Client: What surface of the target does this binder cover?

Consultant: A largely helical patch, with adjoining loops, on a bacterial glutathione S-transferase family protein. It mixes hydrophobic side chains, charged ones and exposed backbone. The structures and binding effects here are all computed estimates, which experiments would have to confirm.

Client: The target sequence is: MKLYDNKMANSPRKVRMFMAEKNIDDIEMIEIDMMKGEHKTPEYRAIAPNSRIPALQLDDGTVIMESTAICRYLESLYPEPNLFGESPMEIASIEMWQARIYNELMIPLAMGFRHLHPAMSGLETQNKEYGEIQKNIGIKSLKYFNGVLSESKFVAGERYTFADIQMITTTDFFIGLNRLEIKDYPEIERHTALMSQRESFSA

The starting binder, a nanobody, is: QLQLVESGGGLVQAGGSMRLSCAASGSIKYYRIGWHRQAPGKQRELVAAIVVYFANYDDSVKGRFTISRDNTKNTVYLQMNSLKVEDTAVYYCARGKSLSSRDYEYWGQGTQVTVSS

Numbering runs sequentially along each chain, with no antibody scheme. What's the predicted verdict on Ser100Tyr?

Consultant: Very unfavorable: much weaker predicted binding. Binder Ser100, in the CDR3 loop, hydrogen-bonds to the backbone of target Thr171, Asp172 and Gly176 and nestles against Ile175 and Ile182. With tyrosine, the binder cannot be placed reliably. The ring probably does not fit this niche.

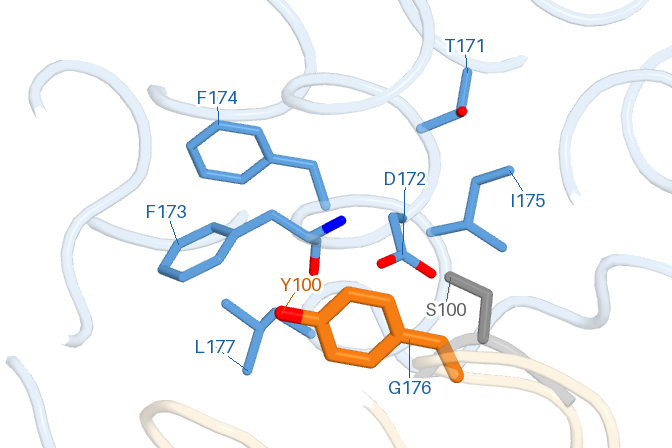
Ser100Tyr is overlaid on the earlier pose near target Thr171, Asp172 and Ile175, with the old side chain gray, the new one orange and target residues blue. Here and below, any dashes link polar atoms that lie close in one sampled model; some don't hold up in repeat predictions, and the text doesn't count them.

Client: Does Val52Leu raise, lower or preserve binding?

Consultant: It lowers predicted binding. In CDR2, either side chain rests against target Met8 and Phe173. Elsewhere, binder Tyr30 leaves target Phe201 and gains a hydrogen bond to the Lys7 backbone. The longer leucine may nudge the loops out of place, though its own contacts don't explain the loss.

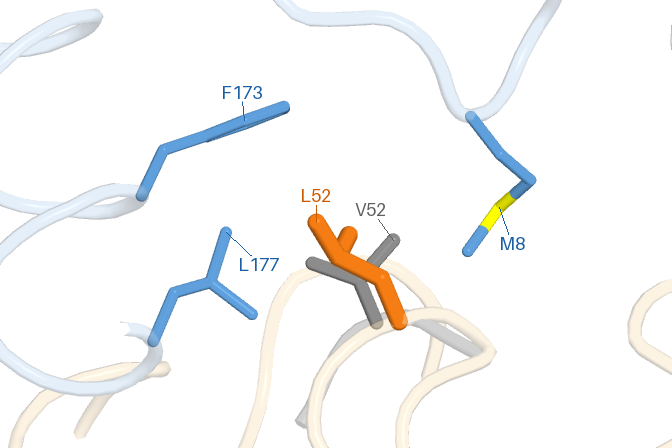
Val52Leu is shown with target Met8, Phe173 and Leu177.

Client: Say we put Ser100Phe/Arg102Glu into the binder. Gain, loss or no real change?

Consultant: A large predicted loss, with no dependable bound structure. Phenylalanine replaces the serine's hydroxyl with a ring. Binder Arg102 hydrogen-bonds with target Arg179's backbone and with Glu181, so glutamate would put one acid near another. Either substitution could be responsible.

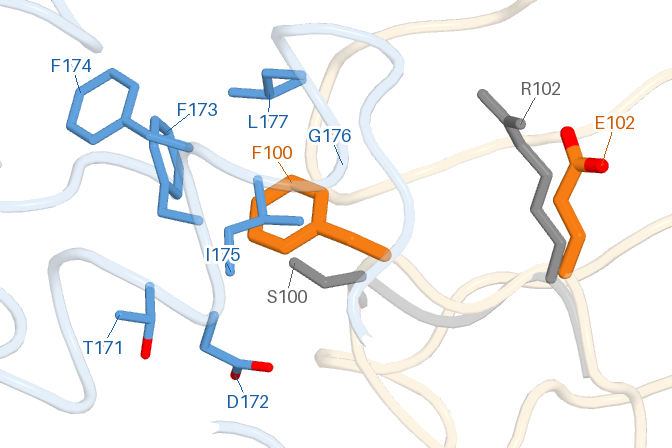
Ser100Phe/Arg102Glu is overlaid on the earlier pose, with target Thr171 through Leu177 drawn.

Client: Would Tyr30Asn/Asn56Asp bind any differently from the starting design?

Consultant: Yes, it is predicted to bind more strongly, and it becomes the best design so far. In CDR1, Tyr30 lies against target Arg13, Phe201 and Ser202 and hydrogen-bonds to Arg16 and the Ala203 backbone. The smaller asparagine keeps the Arg13 and Ala203 contacts and bonds to the Phe201 backbone.

In CDR2, Asp56 turns a hydrogen bond with target Arg179 into a salt bridge. Binder Tyr31 and Ser98 also gain hydrogen bonds, to target Ser202 and Asp172 respectively, while binder Lys29 and Ser100 lose some. Neither substitution can take the credit alone, and both carry forward.

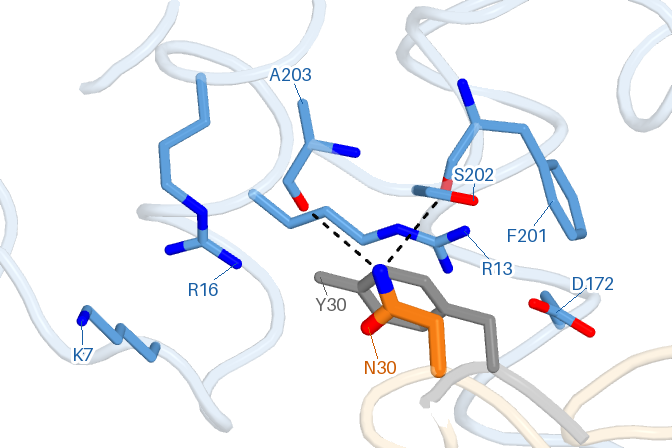
Tyr30Asn is shown with target Arg13, Arg16, Phe201 and Ala203.

Client: Is binding lower or higher after Tyr31Phe/Arg102Ile?

Consultant: Lower, by prediction. Without its hydroxyl, binder residue 31 loses the hydrogen bond to target Ser202, and its ring leaves Phe201. In the best design so far, Arg102 forms a salt bridge with target Glu181, which isoleucine can only lean against. The bridge from binder Asp103 to target Lys183 also goes, and these costs cannot be separated.

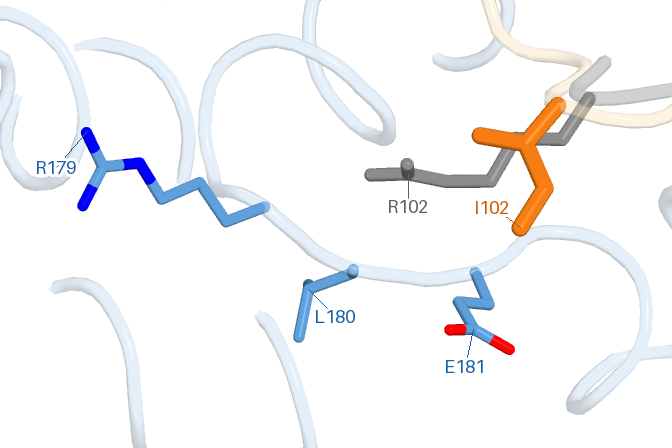
Arg102Ile is shown with target Arg179, Leu180 and Glu181.

Client: After Tyr31Leu, does binding go down?

Consultant: Yes, predicted binding falls sharply. Leucine keeps neither of tyrosine's contacts with target Phe201 and Ser202, and binder Ser100 loses hydrogen bonds to target Asp172. Hydrophobicity alone seems unable to replace the reach and polar tip of tyrosine.

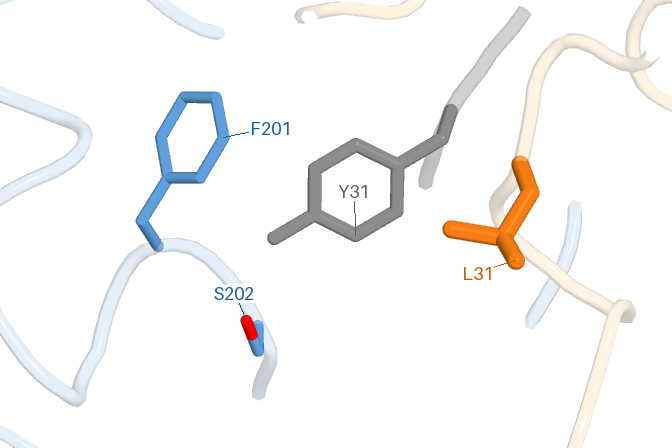
Tyr31Leu is shown with target Phe201 and Ser202.

Client: What's the verdict on Ser100Trp?

Consultant: Very unfavorable: far weaker expected binding. The serine now hydrogen-bonds to target Asp172 and sits against Ile182, whereas the tryptophan design finds no trustworthy placement. As with tyrosine, crowding is the likely cause.

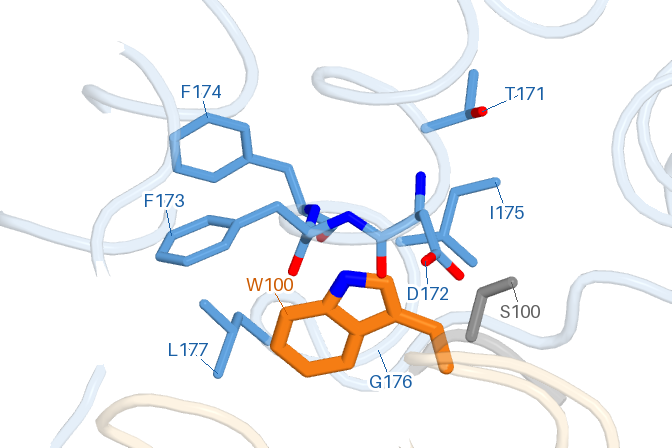
Ser100Trp is overlaid on the earlier pose near target Asp172, Ile175 and Gly176.

Client: Does Asp56Ser raise, lower or preserve binding?

Consultant: It preserves predicted binding. Serine gives up the salt bridge to target Arg179 and finds no lasting partner. That bridge may be worth little, perhaps because pairing charges costs them their contact with water. The best design so far keeps Asp56.

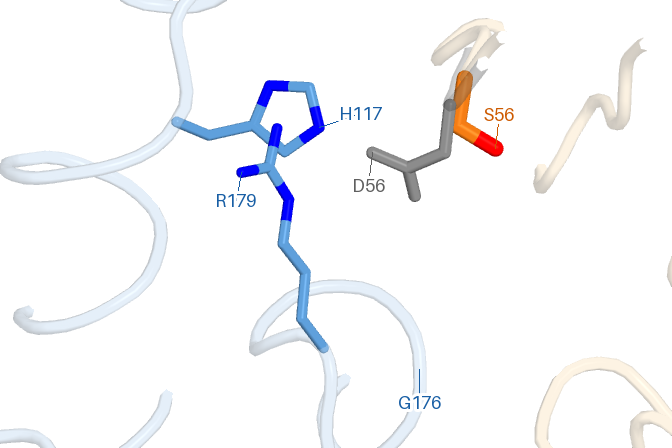
Asp56Ser is shown with target His117, Gly176 and Arg179.

Client: Say we introduce Ala55Gly. Gain, loss or no real change?

Consultant: A predicted gain, and it carries forward. In CDR2, alanine only grazes target His117, and glycine has no stable contact, so the contacts don't explain this. Glycine permits more backbone shapes and might let the loop settle more comfortably.

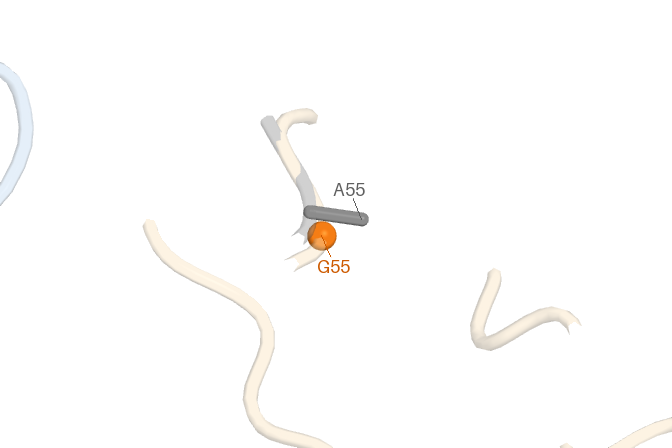
Ala55Gly is shown with no target residue near enough to draw.

Client: Would Tyr53Glu bind any differently from the best design so far?

Consultant: Yes, more weakly in the prediction. The CDR2 tyrosine lies against target Met8 and Met35, while glutamate hardly reaches either. A charged carboxylate is probably a poor partner for these greasy side chains.

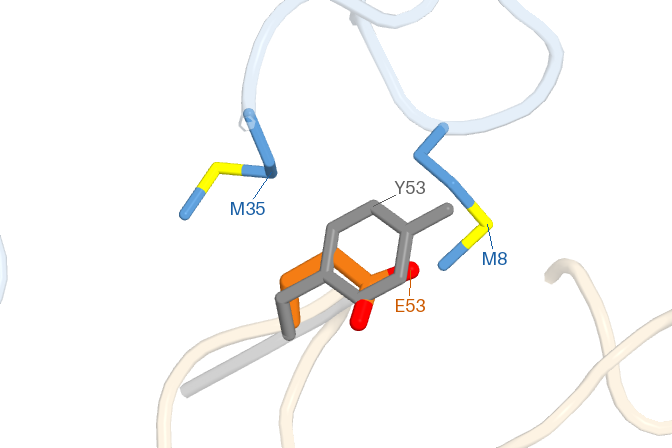
Tyr53Glu is shown with target Met8 and Met35.

Client: Is binding lower or higher after Asn30Ser?

Consultant: Neither; computed binding is essentially the same, so Asn30 stays. Serine loses the hydrogen bonds to the target backbone at Phe201 and Ala203 and only brushes Arg13. Binder Lys29 picks up a bond to the target's Ala203 backbone, which may compensate.

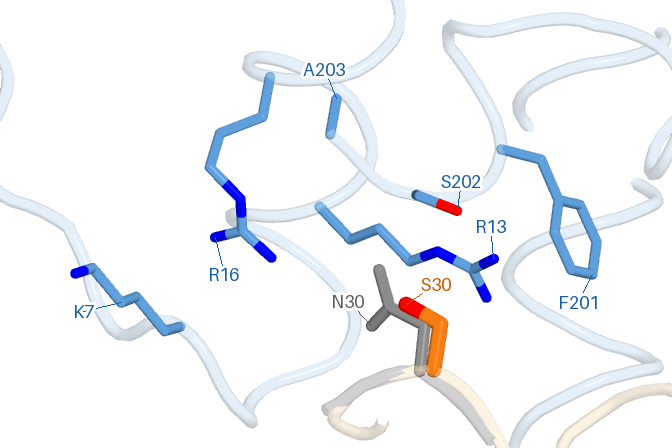
Asn30Ser is shown with target Arg13, Phe201, Ser202 and Ala203.

Client: Does binding drop after Lys29Ile?

Consultant: No, predicted binding rises greatly, making this the best design so far. The CDR1 lysine lies against target Lys7 and hydrogen-bonds to the Ser202 backbone. Isoleucine gives up that bond but touches both Lys7 and Met8. Binder Val51 and Val52 also gain contacts, with target Gly176 and Leu177 respectively.

Removing a positive charge beside a target lysine while adding nonpolar contact plausibly outweighs the hydrogen bonds lost here and at binder Asn30 and Tyr31.

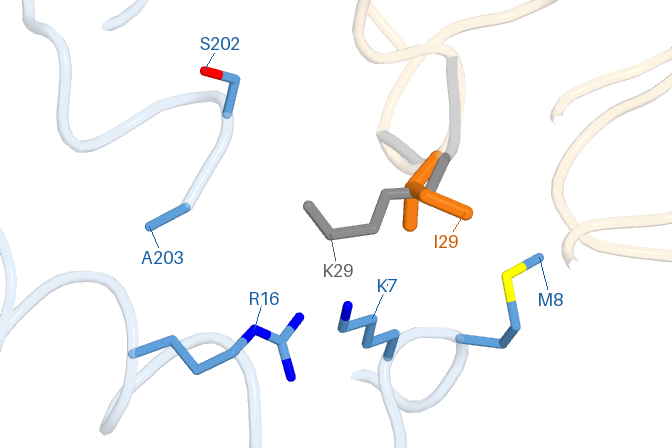
Lys29Ile is shown with target Lys7, Met8, Arg16 and Ser202.

Client: What's the verdict on Asp103Trp?

Consultant: Very unfavorable: much weaker modelled binding. This CDR3 aspartate forms a salt bridge with target Lys183, despite lying near the like-charged Glu189. Tryptophan makes no sustained contact, and the new contacts of binder Val51 and Val52 disappear. The charge pair may help seat the wider interface.

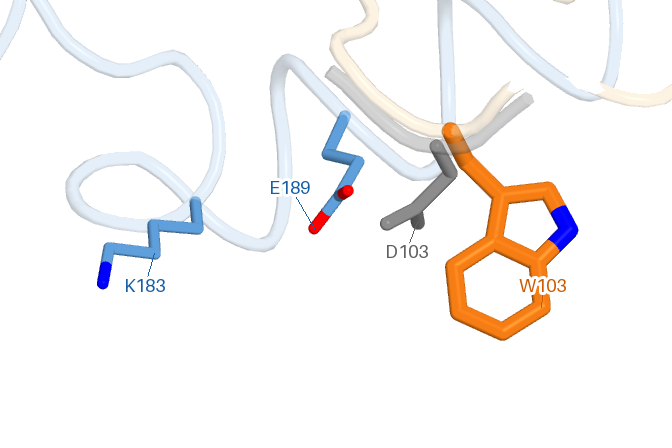
Asp103Trp is shown with target Lys183 and Glu189.

Client: Does Tyr53Glu/Ser98Ala raise, lower or preserve binding?

Consultant: It lowers expected binding. Binder Glu53 retains target Met8 but loses Met35. In CDR3, Ala98 still touches target Phe201 but has no hydroxyl to bond with Asp172. Since Tyr53Glu alone is unfavorable in an earlier design, the cost of Ser98Ala remains uncertain.

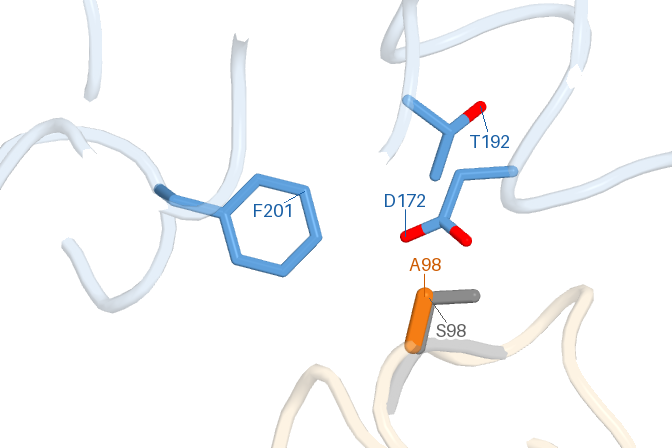
Ser98Ala is shown with target Asp172, Thr192 and Phe201.

Client: Suppose we make Ser100Gly. Gain, loss or no real change?

Consultant: A large predicted loss. Glycine still bonds to target Asp172 through its backbone, but loses serine's side-chain hydrogen bond and its snug fit against Asp172 and Ile175. Binder Asp103 also parts from target Lys183. Being small is apparently not enough: the serine seems to fill the niche and steady the loop.

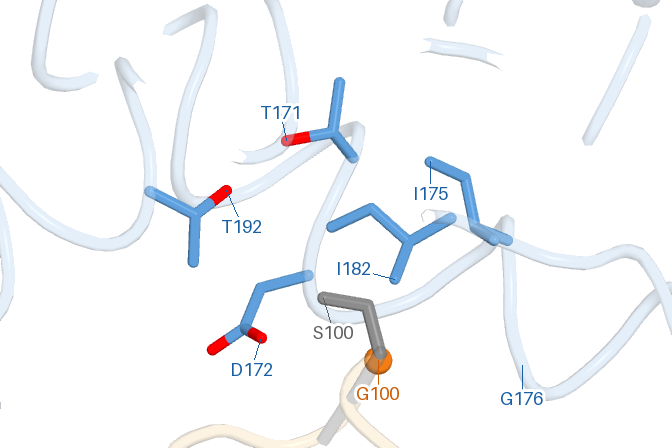
Ser100Gly is shown with target Asp172, Ile175 and Ile182.

Client: Would Asn30Gln make any difference to binding?

Consultant: No, essentially none is predicted, and Asn30 stays. The longer amide remains against target Arg13, trading a hydrogen bond to the Ala203 backbone for bonds to Arg13 and the Lys7 backbone. This area seems to accept several polar arrangements.

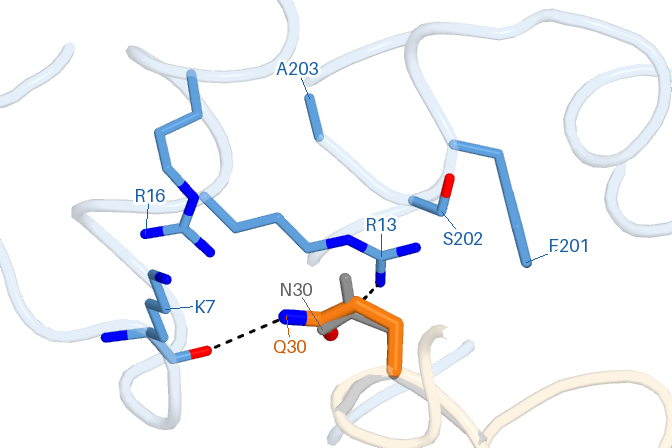
Asn30Gln is shown with target Lys7, Arg13 and Ala203.

Client: Is binding lower or higher after Tyr53Val?

Consultant: Neither; predicted binding is about level, so Tyr53 stays. Valine keeps the contact with target Met8 and loses Met35. Set beside the glutamate designs, this suggests that nonpolar contact with Met8 matters more than an aromatic ring.

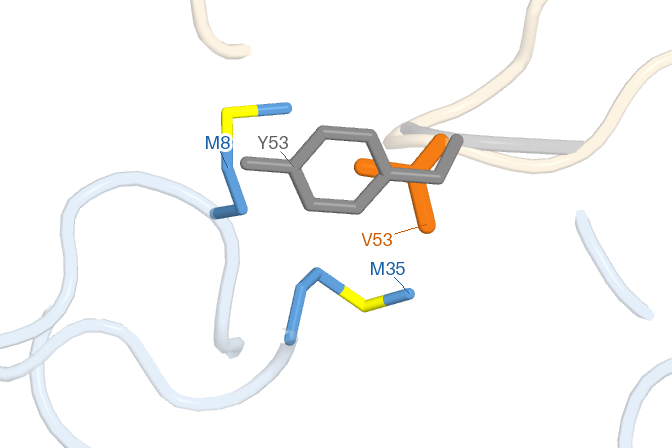
Tyr53Val is shown with target Met8 and Met35.

Client: After Arg102Glu alone, does binding go down?

Consultant: Yes, predicted binding drops steeply. Arginine pairs with target Glu181 and hydrogen-bonds to the Leu180 backbone. Glutamate loses both interactions and faces Glu181 with a like charge. Repulsion probably unsettles the loop, since binder Asp103 also loses its bridge to target Lys183.

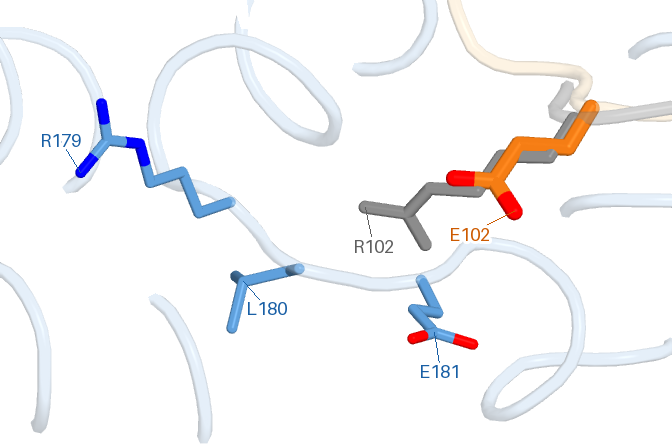
Arg102Glu is shown with target Arg179, Leu180 and Glu181.

Client: Which design is best overall?

Consultant: The one carrying Lys29Ile/Tyr30Asn/Ala55Gly/Asn56Asp. It is predicted to bind far better than the start, and its interface is modelled with confidence.

Its sequence is: QLQLVESGGGLVQAGGSMRLSCAASGSIINYRIGWHRQAPGKQRELVAAIVVYFGDYDDSVKGRFTISRDNTKNTVYLQMNSLKVEDTAVYYCARGKSLSSRDYEYWGQGTQVTVSS

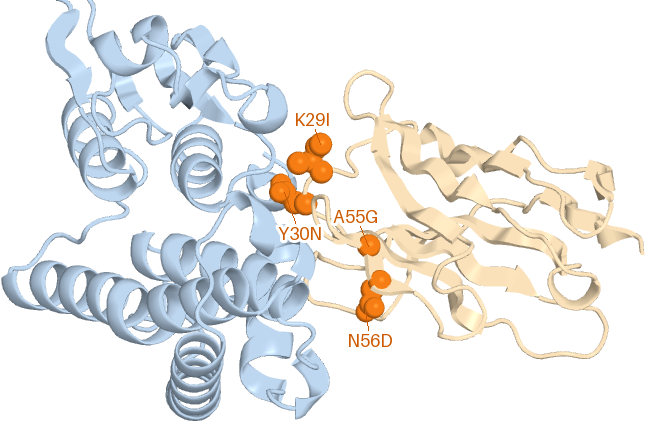
The whole final complex is shown with the target pale blue, the binder pale orange and the side chains that differ from the start as orange spheres.

Client: What does this target want from a binder?

Consultant: In CDR3, the predictions favor a close polar fit and complementary charges: Ser100 against target Asp172, a positive Arg102 facing target Glu181, and a negative Asp103 facing target Lys183.

Around target Met8, they favor hydrophobic binder side chains: isoleucine at 29, valine over leucine at 52, and tyrosine or valine at 53. They also favor binder Tyr31 against target Phe201 and Ser202, and glycine at binder position 55. Binder Phe54 covers target Phe113, Met120 and Leu177, though no substitution tests its importance. There is more freedom at binder position 30, where asparagine, serine and glutamine fare alike, and at 56, which accepts aspartate or serine.

The predictions argue against bulky rings or glycine at binder position 100, glutamate at 53 or 102, leucine at 31, and trading the acid at 103 for tryptophan.